Mutations in a minibinder against a four-helix bundle protein

The target was a four-helix bundle protein from a Halobacteriovoraceae bacterium. Its site was a mostly helical surface, with nonpolar side chains bordered by charged and polar ones.

Target sequence: MSKKFRTLDLSIEQYQAIKKLKLKGEIRSQIERAALSVCLNLQEGNAKLTQKERRRFFNIAYASQCEVQLVLKLENIADLEELANSVGGHCYRLQHRTQGH

Starting binder, 66 residues: MSERLKSALEFIRRIFPDEDDVQEDLDELFNFLSSSGSSGSSESSFALLILAFFRAVKERLLKRSS

This is the structural model for those sequences.
Amino acid sequence: MSKKFRTLDLSIEQYQAIKKLKLKGEIRSQIERAALSVCLNLQEGNAKLTQKERRRFFNIAYASQCEVQLVLKLENIADLEELANSVGGHCYRLQHRTQGH
Amino acid sequence: MSERLKSALEFIRRIFPDEDDVQEDLDELFNFLSSSGSSGSSESSFALLILAFFRAVKERLLKRSS
């Protein structure tokens, strides 16, 4: 079991908080999809054995997390920015750790 | 153009600092939105356009790197 479960736990908390937002239409659809993608790709990357495969999924997780943070900025959702920044920092670090050392 | 849209564009710029084609496309998008932003009523459309731009860049770069 990876010691990086904290990142997954935070991403799930983020996803659940996003589902409670009162966003409309397409932008709601897009942020929910992106937030779920963070969770799924973190779990997938954590389960891989090779560094190359882990990096692939953590790269996707980070890019999806950037999409979440972009939507929060676009919709001025300030009360989730601290949680989202934390998830983003963890994803960024995971991406770098799997790059080589 | 509103401060939140500007902040969103600057966020994208910081994510892809070394992608020259992305930075050029982002400059064009910024100029378009700045010249259009004075008409006022299209903020939600601009937000969706910025998001679509980001998603297109994301998909393109993820395919290249893996």
């Amino acid at each position: 079991m990876s010691k990086k479960f904290r990142t997954l736990d935070l991403s799930i908390e983020q996803y659940q908080a996003i589902k409670k937002l009162k966003l409309k239409g397409e932008i709601r659809s897009q942020i929910e999809r992106a937030a779920l993608s963070v969770c799924l790709n973190l779990q997938e990357g954590n389960a891989k054995l090779t560094q190359k495969e882990r990096r692939r999924f953590f790269n996707i997780a980070y890019a999806s997390q950037c999409e979440v943070q972009l939507v929060l900025k676009l919709e001025n959702i300030a009360d989730l920015e601290e949680l989202a920044n934390s998830v983003g920092g963890h994803c960024y670090r995971l991406q770098h750790r799997t790059q080589g050392h | 153009m509103s401060e939140r849209l500007k902040s969103a564009l600057e966020f994208i710029r910081r994510i892809f600092p070394d992608e020259d084609d992305v930075q050029e496309d982002l400059d064009e998008l910024f100029n378009f939105l700045s010249s259009s932003g004075s008409s006022g009523s299209s903020e939600s459309s601009f937000a969706l356009l910025i998001l679509a731009f980001f998603r297109a860049v994301k998909e393109r770069l993820l395919k290249r790197s893996s």

The binder's first and third helices lay against target Ala63, Cys66, Leu70, Val71 and Leu74, with target Arg33, Glu67 and Lys73 alongside. All structures and effects on binding were computed with a model rather than measured. Each trial was compared with the parent sequence, meaning the best design up to that point.

Trial 1 put tryptophan in place of Ser7, which grazed target Lys73, and glutamine in place of Ser44, which had no consistent target contact. Predicted binding was reduced. Trp7 rested on target Lys73 and Gln44 hydrogen-bonded to target Glu75, but binder Phe11 lost target Lys73 and binder Leu48 lost target Ile27. The new contacts may have displaced better ones.

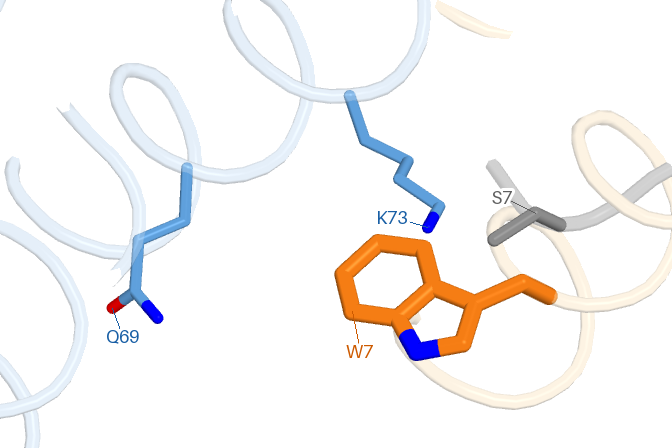
Tryptophan in place of Ser7 near target Gln69 and Lys73, with the old side chain gray, the new one orange and target residues blue. The close-ups each come from a single predicted structure, whose polar contacts are dashed; the description keeps to bonds found in a majority of the models.

Trial 2 used lysine in place of Leu51, which lay against target Gln30, Glu67 and Val71, and glutamate in place of Ser66, at the binder's end and off the interface. The result was a large predicted loss, and the binder could not be placed reliably. Burying a charge at position 51 was a likely cause.

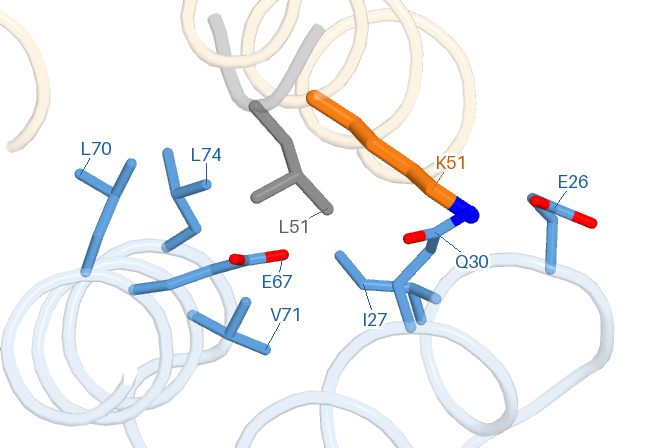
Lysine in place of Leu51, overlaid on the parent's pose near target Gln30, Glu67 and Val71.

Trial 3 altered the third helix with isoleucine in place of Ala47, which touched target Leu74, and alanine in place of Phe54, which covered target Cys66, Glu67 and Leu70. The pair was predicted to be severely damaging. No dependable complex emerged. Removing the ring may have left a cavity, though crowding by Ile47 was also possible.

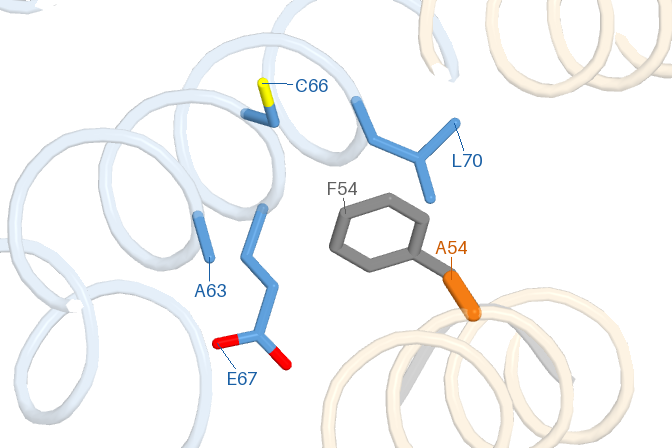
Alanine in place of Phe54, with target Ala63, Cys66, Glu67 and Leu70.

Trial 4 introduced arginine in place of both Leu5, which brushed target Leu74, and Lys58, which touched target Ala63 and formed a salt bridge with target Glu67 near the like-charged Arg33. Predicted binding was greatly reduced. Arg5 had no lasting contact, and Arg58 kept only Ala63. Binder Ala47 gained target Ile27, while binder Leu62 lost target Asn59, Ile60 and Ala63. The bulkier Arg58 may have lifted that end of the helix, or Arg5 may have unsettled the fold.

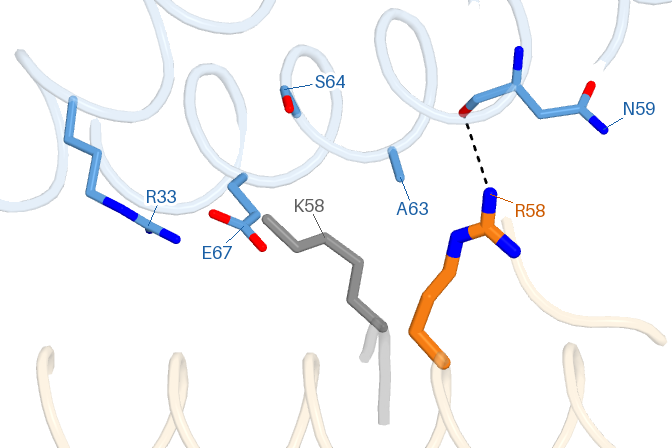
Arginine in place of Lys58, with target Arg33, Asn59, Ala63 and Glu67.

Trial 5 had threonine in place of Ser7, at the edge of target Lys73, and serine in place of Ile50, which nestled against target Leu70 and Leu74. A large predicted loss followed, leaving the binder's position uncertain. Serine was probably too small and polar to cover those leucines.

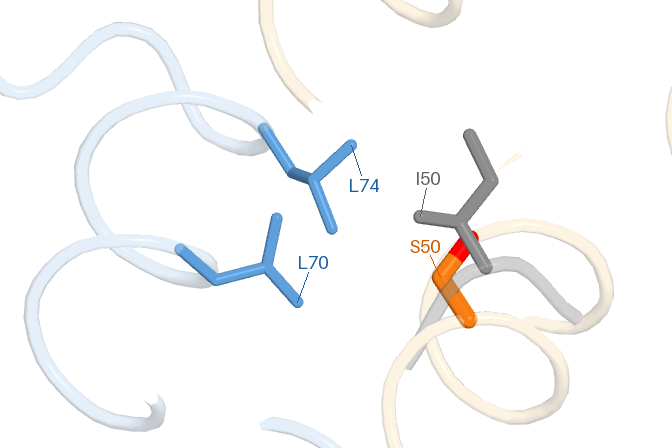
Serine in place of Ile50, with target Leu70 and Leu74.

Trial 6 put histidine in place of Arg55, salt-bridged to target Glu67 near target Arg33, and glutamate in place of Leu62, which contacted target Asn59, Ile60 and Ala63. This was predicted to be damaging. His55 hydrogen-bonded to target Gln30 and Glu67, but Glu62 found no steady partner, and binder Ile50 and Lys58 lost target Leu70 and Ala63, respectively. Hydrogen bonds apparently did not make up for the lost ion pair and packing.

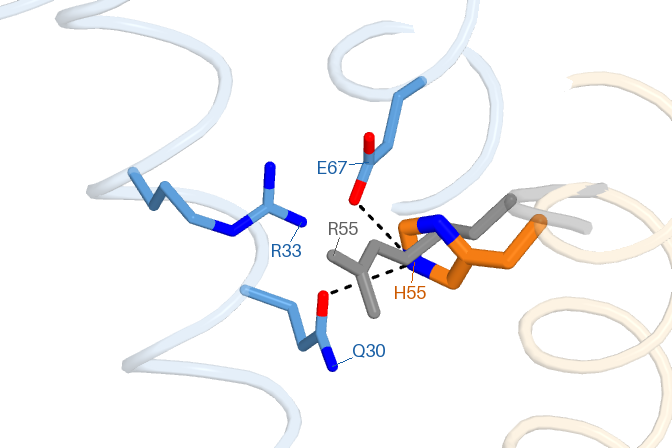
Histidine in place of Arg55, with target Gln30, Arg33 and Glu67.

Trial 7 tested asparagine in place of Phe11, whose ring spanned target Cys66, Gln69, Leu70 and Lys73, and methionine in place of Leu48, which touched target Glu26 and Ile27. Predicted binding was sharply reduced, with no trustworthy arrangement of the chains. Losing the first helix's broad aromatic contact seemed a likelier cause than the conservative methionine.

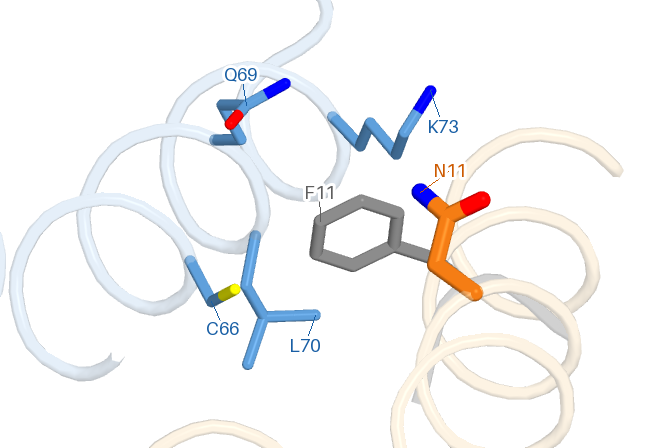
Asparagine in place of Phe11, overlaid on the parent's pose near target Cys66, Gln69, Leu70 and Lys73.

Trial 8 used glycine in place of Ala8, which rested on target Leu74, and tyrosine in place of Phe54, the ring over target Cys66, Glu67 and Leu70. The pair was predicted to be advantageous, and both mutations entered the parent sequence. Gly8 only skimmed target Leu70, Lys73 and Leu74. Tyr54 kept the ring's contacts and added a hydrogen bond to the backbone of target Ala63. That bond was a plausible source of the gain, although neither mutation was tested alone.

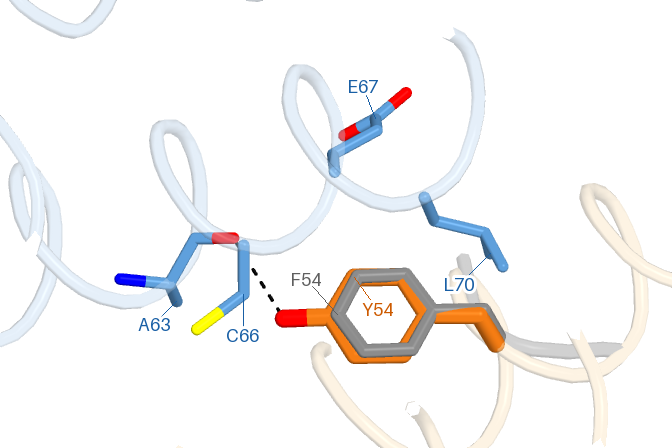
Tyrosine in place of Phe54, with target Ala63, Cys66, Glu67 and Leu70.

Trial 9 introduced aspartate in place of Ile50, which met target Leu70 and Leu74, and tyrosine in place of Leu51, which met target Gln30, Glu67 and Val71. The predicted loss was large, and no binding position was well supported. A carboxylate among leucines would be costly to strip of water, and the tyrosine may have been too bulky.

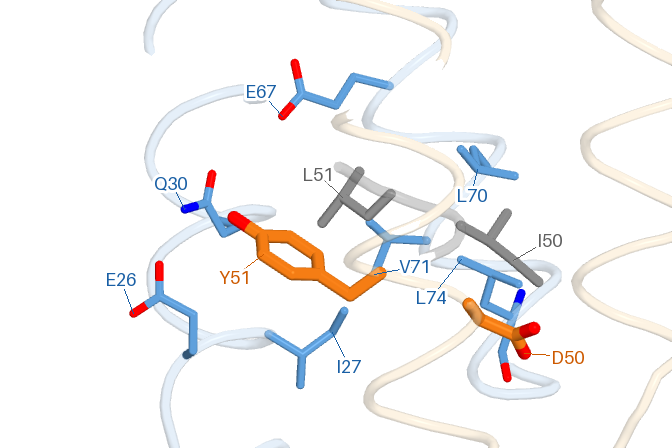
Aspartate in place of Ile50 and tyrosine in place of Leu51, overlaid on the parent's pose near target Gln30, Leu70, Val71 and Leu74.

Trial 10 put leucine in place of Tyr54, hydrogen-bonded to target Ala63, and histidine in place of Arg55, which in this parent paired with target Glu67 and hydrogen-bonded to target Gln30. Predicted binding was much reduced. Leu54 still touched target Cys66, Glu67 and Leu70 but lacked the backbone bond, and His55 made only a hydrogen bond to Glu67. Binder Leu51 gained target Leu70, probably too little to offset losing the tyrosine ring and the salt bridge.

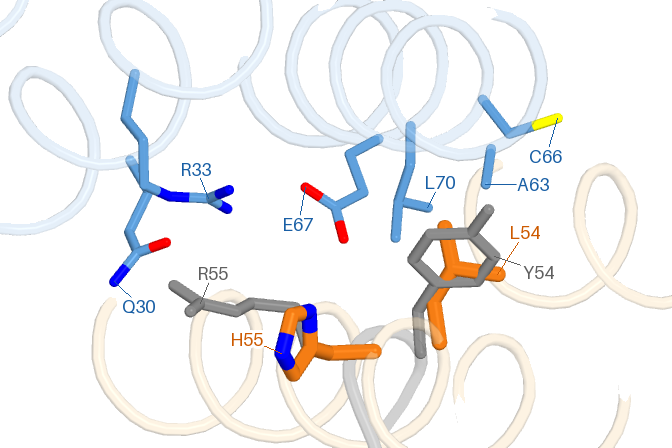
Leucine in place of Tyr54 and histidine in place of Arg55, with target Gln30, Ala63, Glu67 and Leu70.

Trial 11 combined asparagine in place of Phe11, which covered target Cys66, Gln69, Leu70 and Lys73, with tyrosine in place of Arg55, the partner of target Glu67. The combination was predicted to be highly damaging. The complex was too uncertain to interpret, perhaps because each contacting helix had given up an anchor.

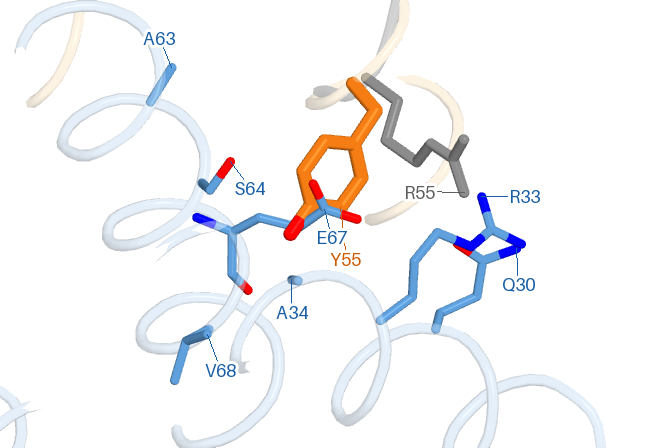
Tyrosine in place of Arg55, overlaid on the parent's pose near target Gln30, Arg33 and Glu67.

Trial 12 had methionine in place of Leu5 and alanine in place of Ser7, residues that lightly touched target Leu74 and Lys73, respectively. Predicted binding was essentially unchanged, and the parent sequence was kept. Met5 settled against Leu74, while Ala7 still only grazed Lys73. Such peripheral contacts seemed to add little.

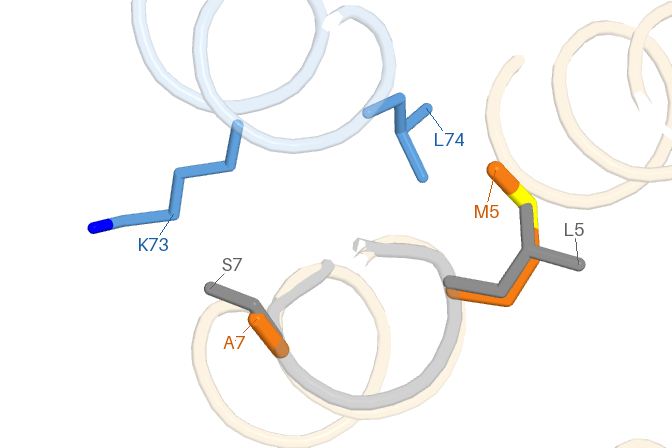
Methionine in place of Leu5 and alanine in place of Ser7, with target Lys73 and Leu74.

Trial 13 tested lysine in place of Pro17, a loop residue off the interface, and isoleucine in place of Leu51, which contacted target Gln30, Glu67 and Val71. The mutations were predicted to be tolerated, with no clear gain, and were not carried forward. Ile51 lay against target Val71 and Leu74, and binder Arg4 lost its hydrogen bond to the Leu74 backbone. A similarly sized nonpolar side chain apparently sufficed at position 51.

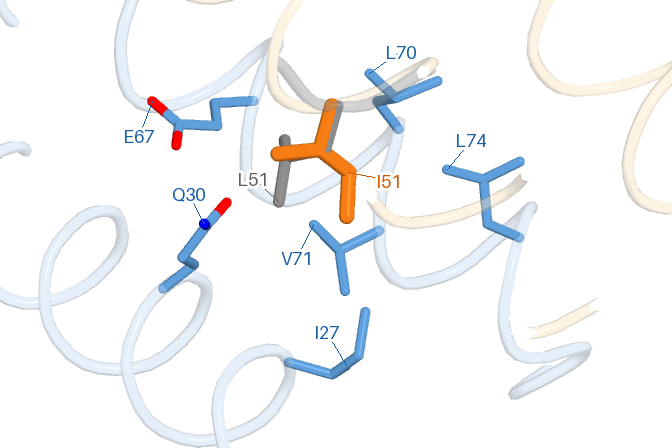
Isoleucine in place of Leu51, with target Gln30, Glu67, Val71 and Leu74.

Trial 14 introduced valine in place of Ile15, which touched target Cys66, and alanine in place of Lys58, which touched target Ala63 and paired with target Glu67. Predicted binding was improved, and this variant became the parent sequence. Val15 kept Cys66, while Ala58 only brushed Ala63. The contacts did not explain the gain. The lysine's salt bridge may have been dispensable because binder Arg55 also engaged Glu67, but either mutation could have been responsible.

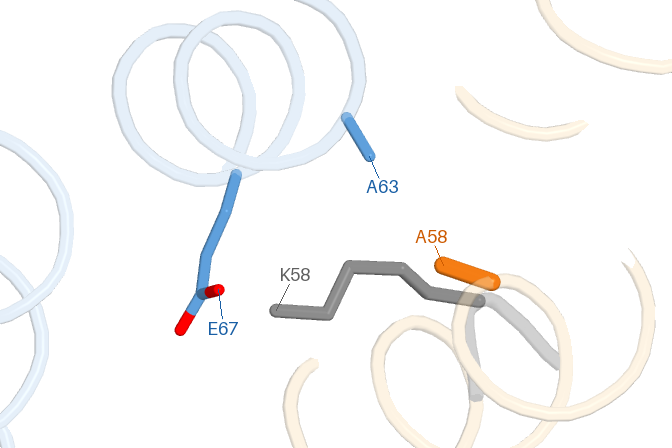
Alanine in place of Lys58, with target Ala63 and Glu67.

Trial 15 used tryptophan in place of Phe11, set against target Cys66, Gln69, Leu70 and Lys73, and lysine in place of Leu51, set against target Gln30, Glu67 and Val71. There was a steep predicted loss and no credible placement of the binder. As in trial 2, a buried lysine was suspect, so the effect of the larger ring remained unclear.

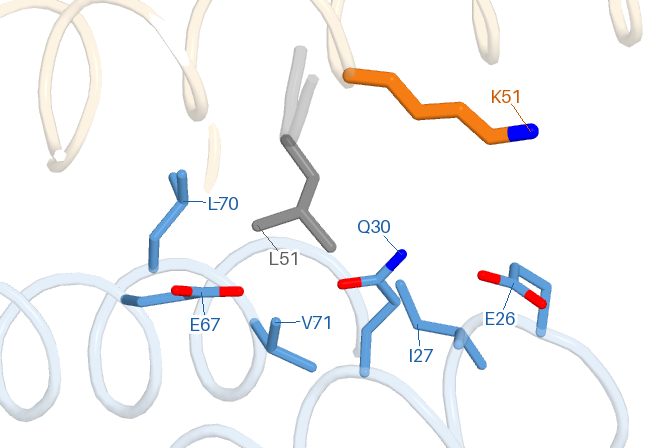
Lysine in place of Leu51, overlaid on the parent's pose near target Gln30, Glu67, Leu70 and Val71.

Trial 16 put methionine in place of Arg4, which lay along target Leu74 and hydrogen-bonded to its backbone, and histidine in place of Arg14, near the like-charged target Lys73. These mutations were predicted to be very damaging, and the binding geometry was unresolved. Any relief of repulsion was presumably outweighed by losing Arg4's contacts or by effects on the first helix itself.

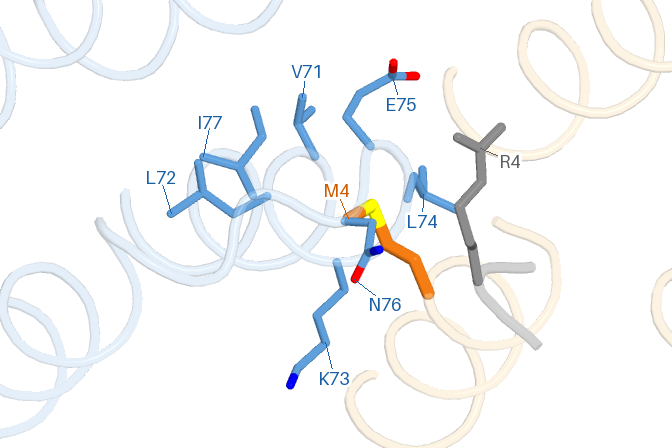
Methionine in place of Arg4, overlaid on the parent's pose near target Lys73, Leu74, Glu75 and Asn76.

Trial 17 paired serine in place of Arg4, the partner of target Leu74, with isoleucine in place of Leu51, which touched target Gln30, Glu67 and Val71. Predicted binding was greatly reduced. Ser4 scarcely reached target Lys73, Ile51 kept only Val71, and binder Arg55 lost its packing against Glu67. Because Ile51 had been tolerated in an earlier parent, Ser4 was the likelier cause. Arg4's hydrogen bond had vanished harmlessly in that trial, so its length or charge may also have mattered.

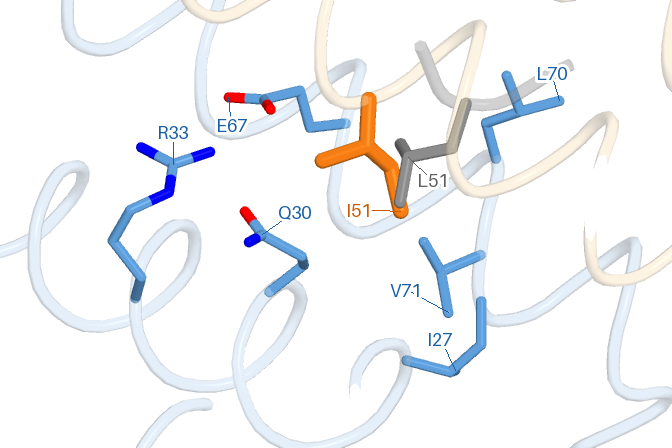
Isoleucine in place of Leu51, with target Gln30, Arg33, Glu67 and Val71.

Trial 18 had valine in place of Gly8, which skimmed target Leu70 and Leu74, and methionine in place of Ile12, which rested on target Leu70. The outcome was a predicted loss. Val8 pressed against target Leu70, Lys73 and Leu74, and Met12 kept Leu70. Despite its added contacts, valine may have crowded a close approach between helices, or the flexible methionine may have fitted less well.

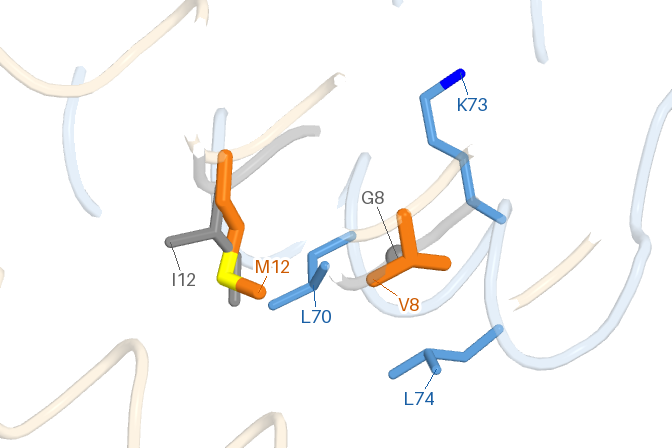
Valine in place of Gly8 and methionine in place of Ile12, with target Leu70, Lys73 and Leu74.

The best design overall came from trial 14: MSERLKSGLEFIRRVFPDEDDVQEDLDELFNFLSSSGSSGSSESSFALLILAFYRAVAERLLKRSS

It carried glycine in place of Ala8, valine in place of Ile15, tyrosine in place of Phe54 and alanine in place of Lys58. Its predicted binding was greatly improved over the start, and its interface was modelled with confidence.

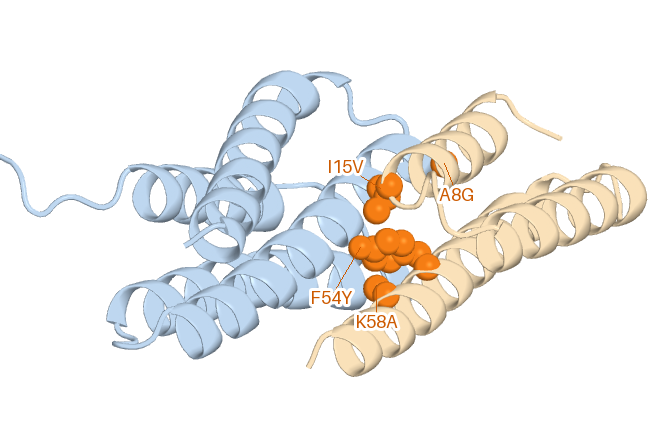
The final complex, with the target pale blue, the binder pale orange and side chains that differ from the start as orange spheres.

The predictions favored a binder that covered target Cys66, Leu70, Val71 and Leu74 with aromatic rings at binder positions 11 and 54 and medium-sized aliphatic side chains at 12, 50 and 51. Tyrosine at 54 also reached the target backbone. Around this core they favored binder Arg4 against target Leu74, Arg55 paired with target Glu67, and Leu62 against target Asn59 and Ile60, with small residues at binder positions 8 and 58. They disfavored charged or small polar side chains in the core, removal of either ring, replacement of Arg4 or Arg55, and added bulk at 7, 8 or 58. Since every trial changed two residues, these preferences for single positions remained inferences.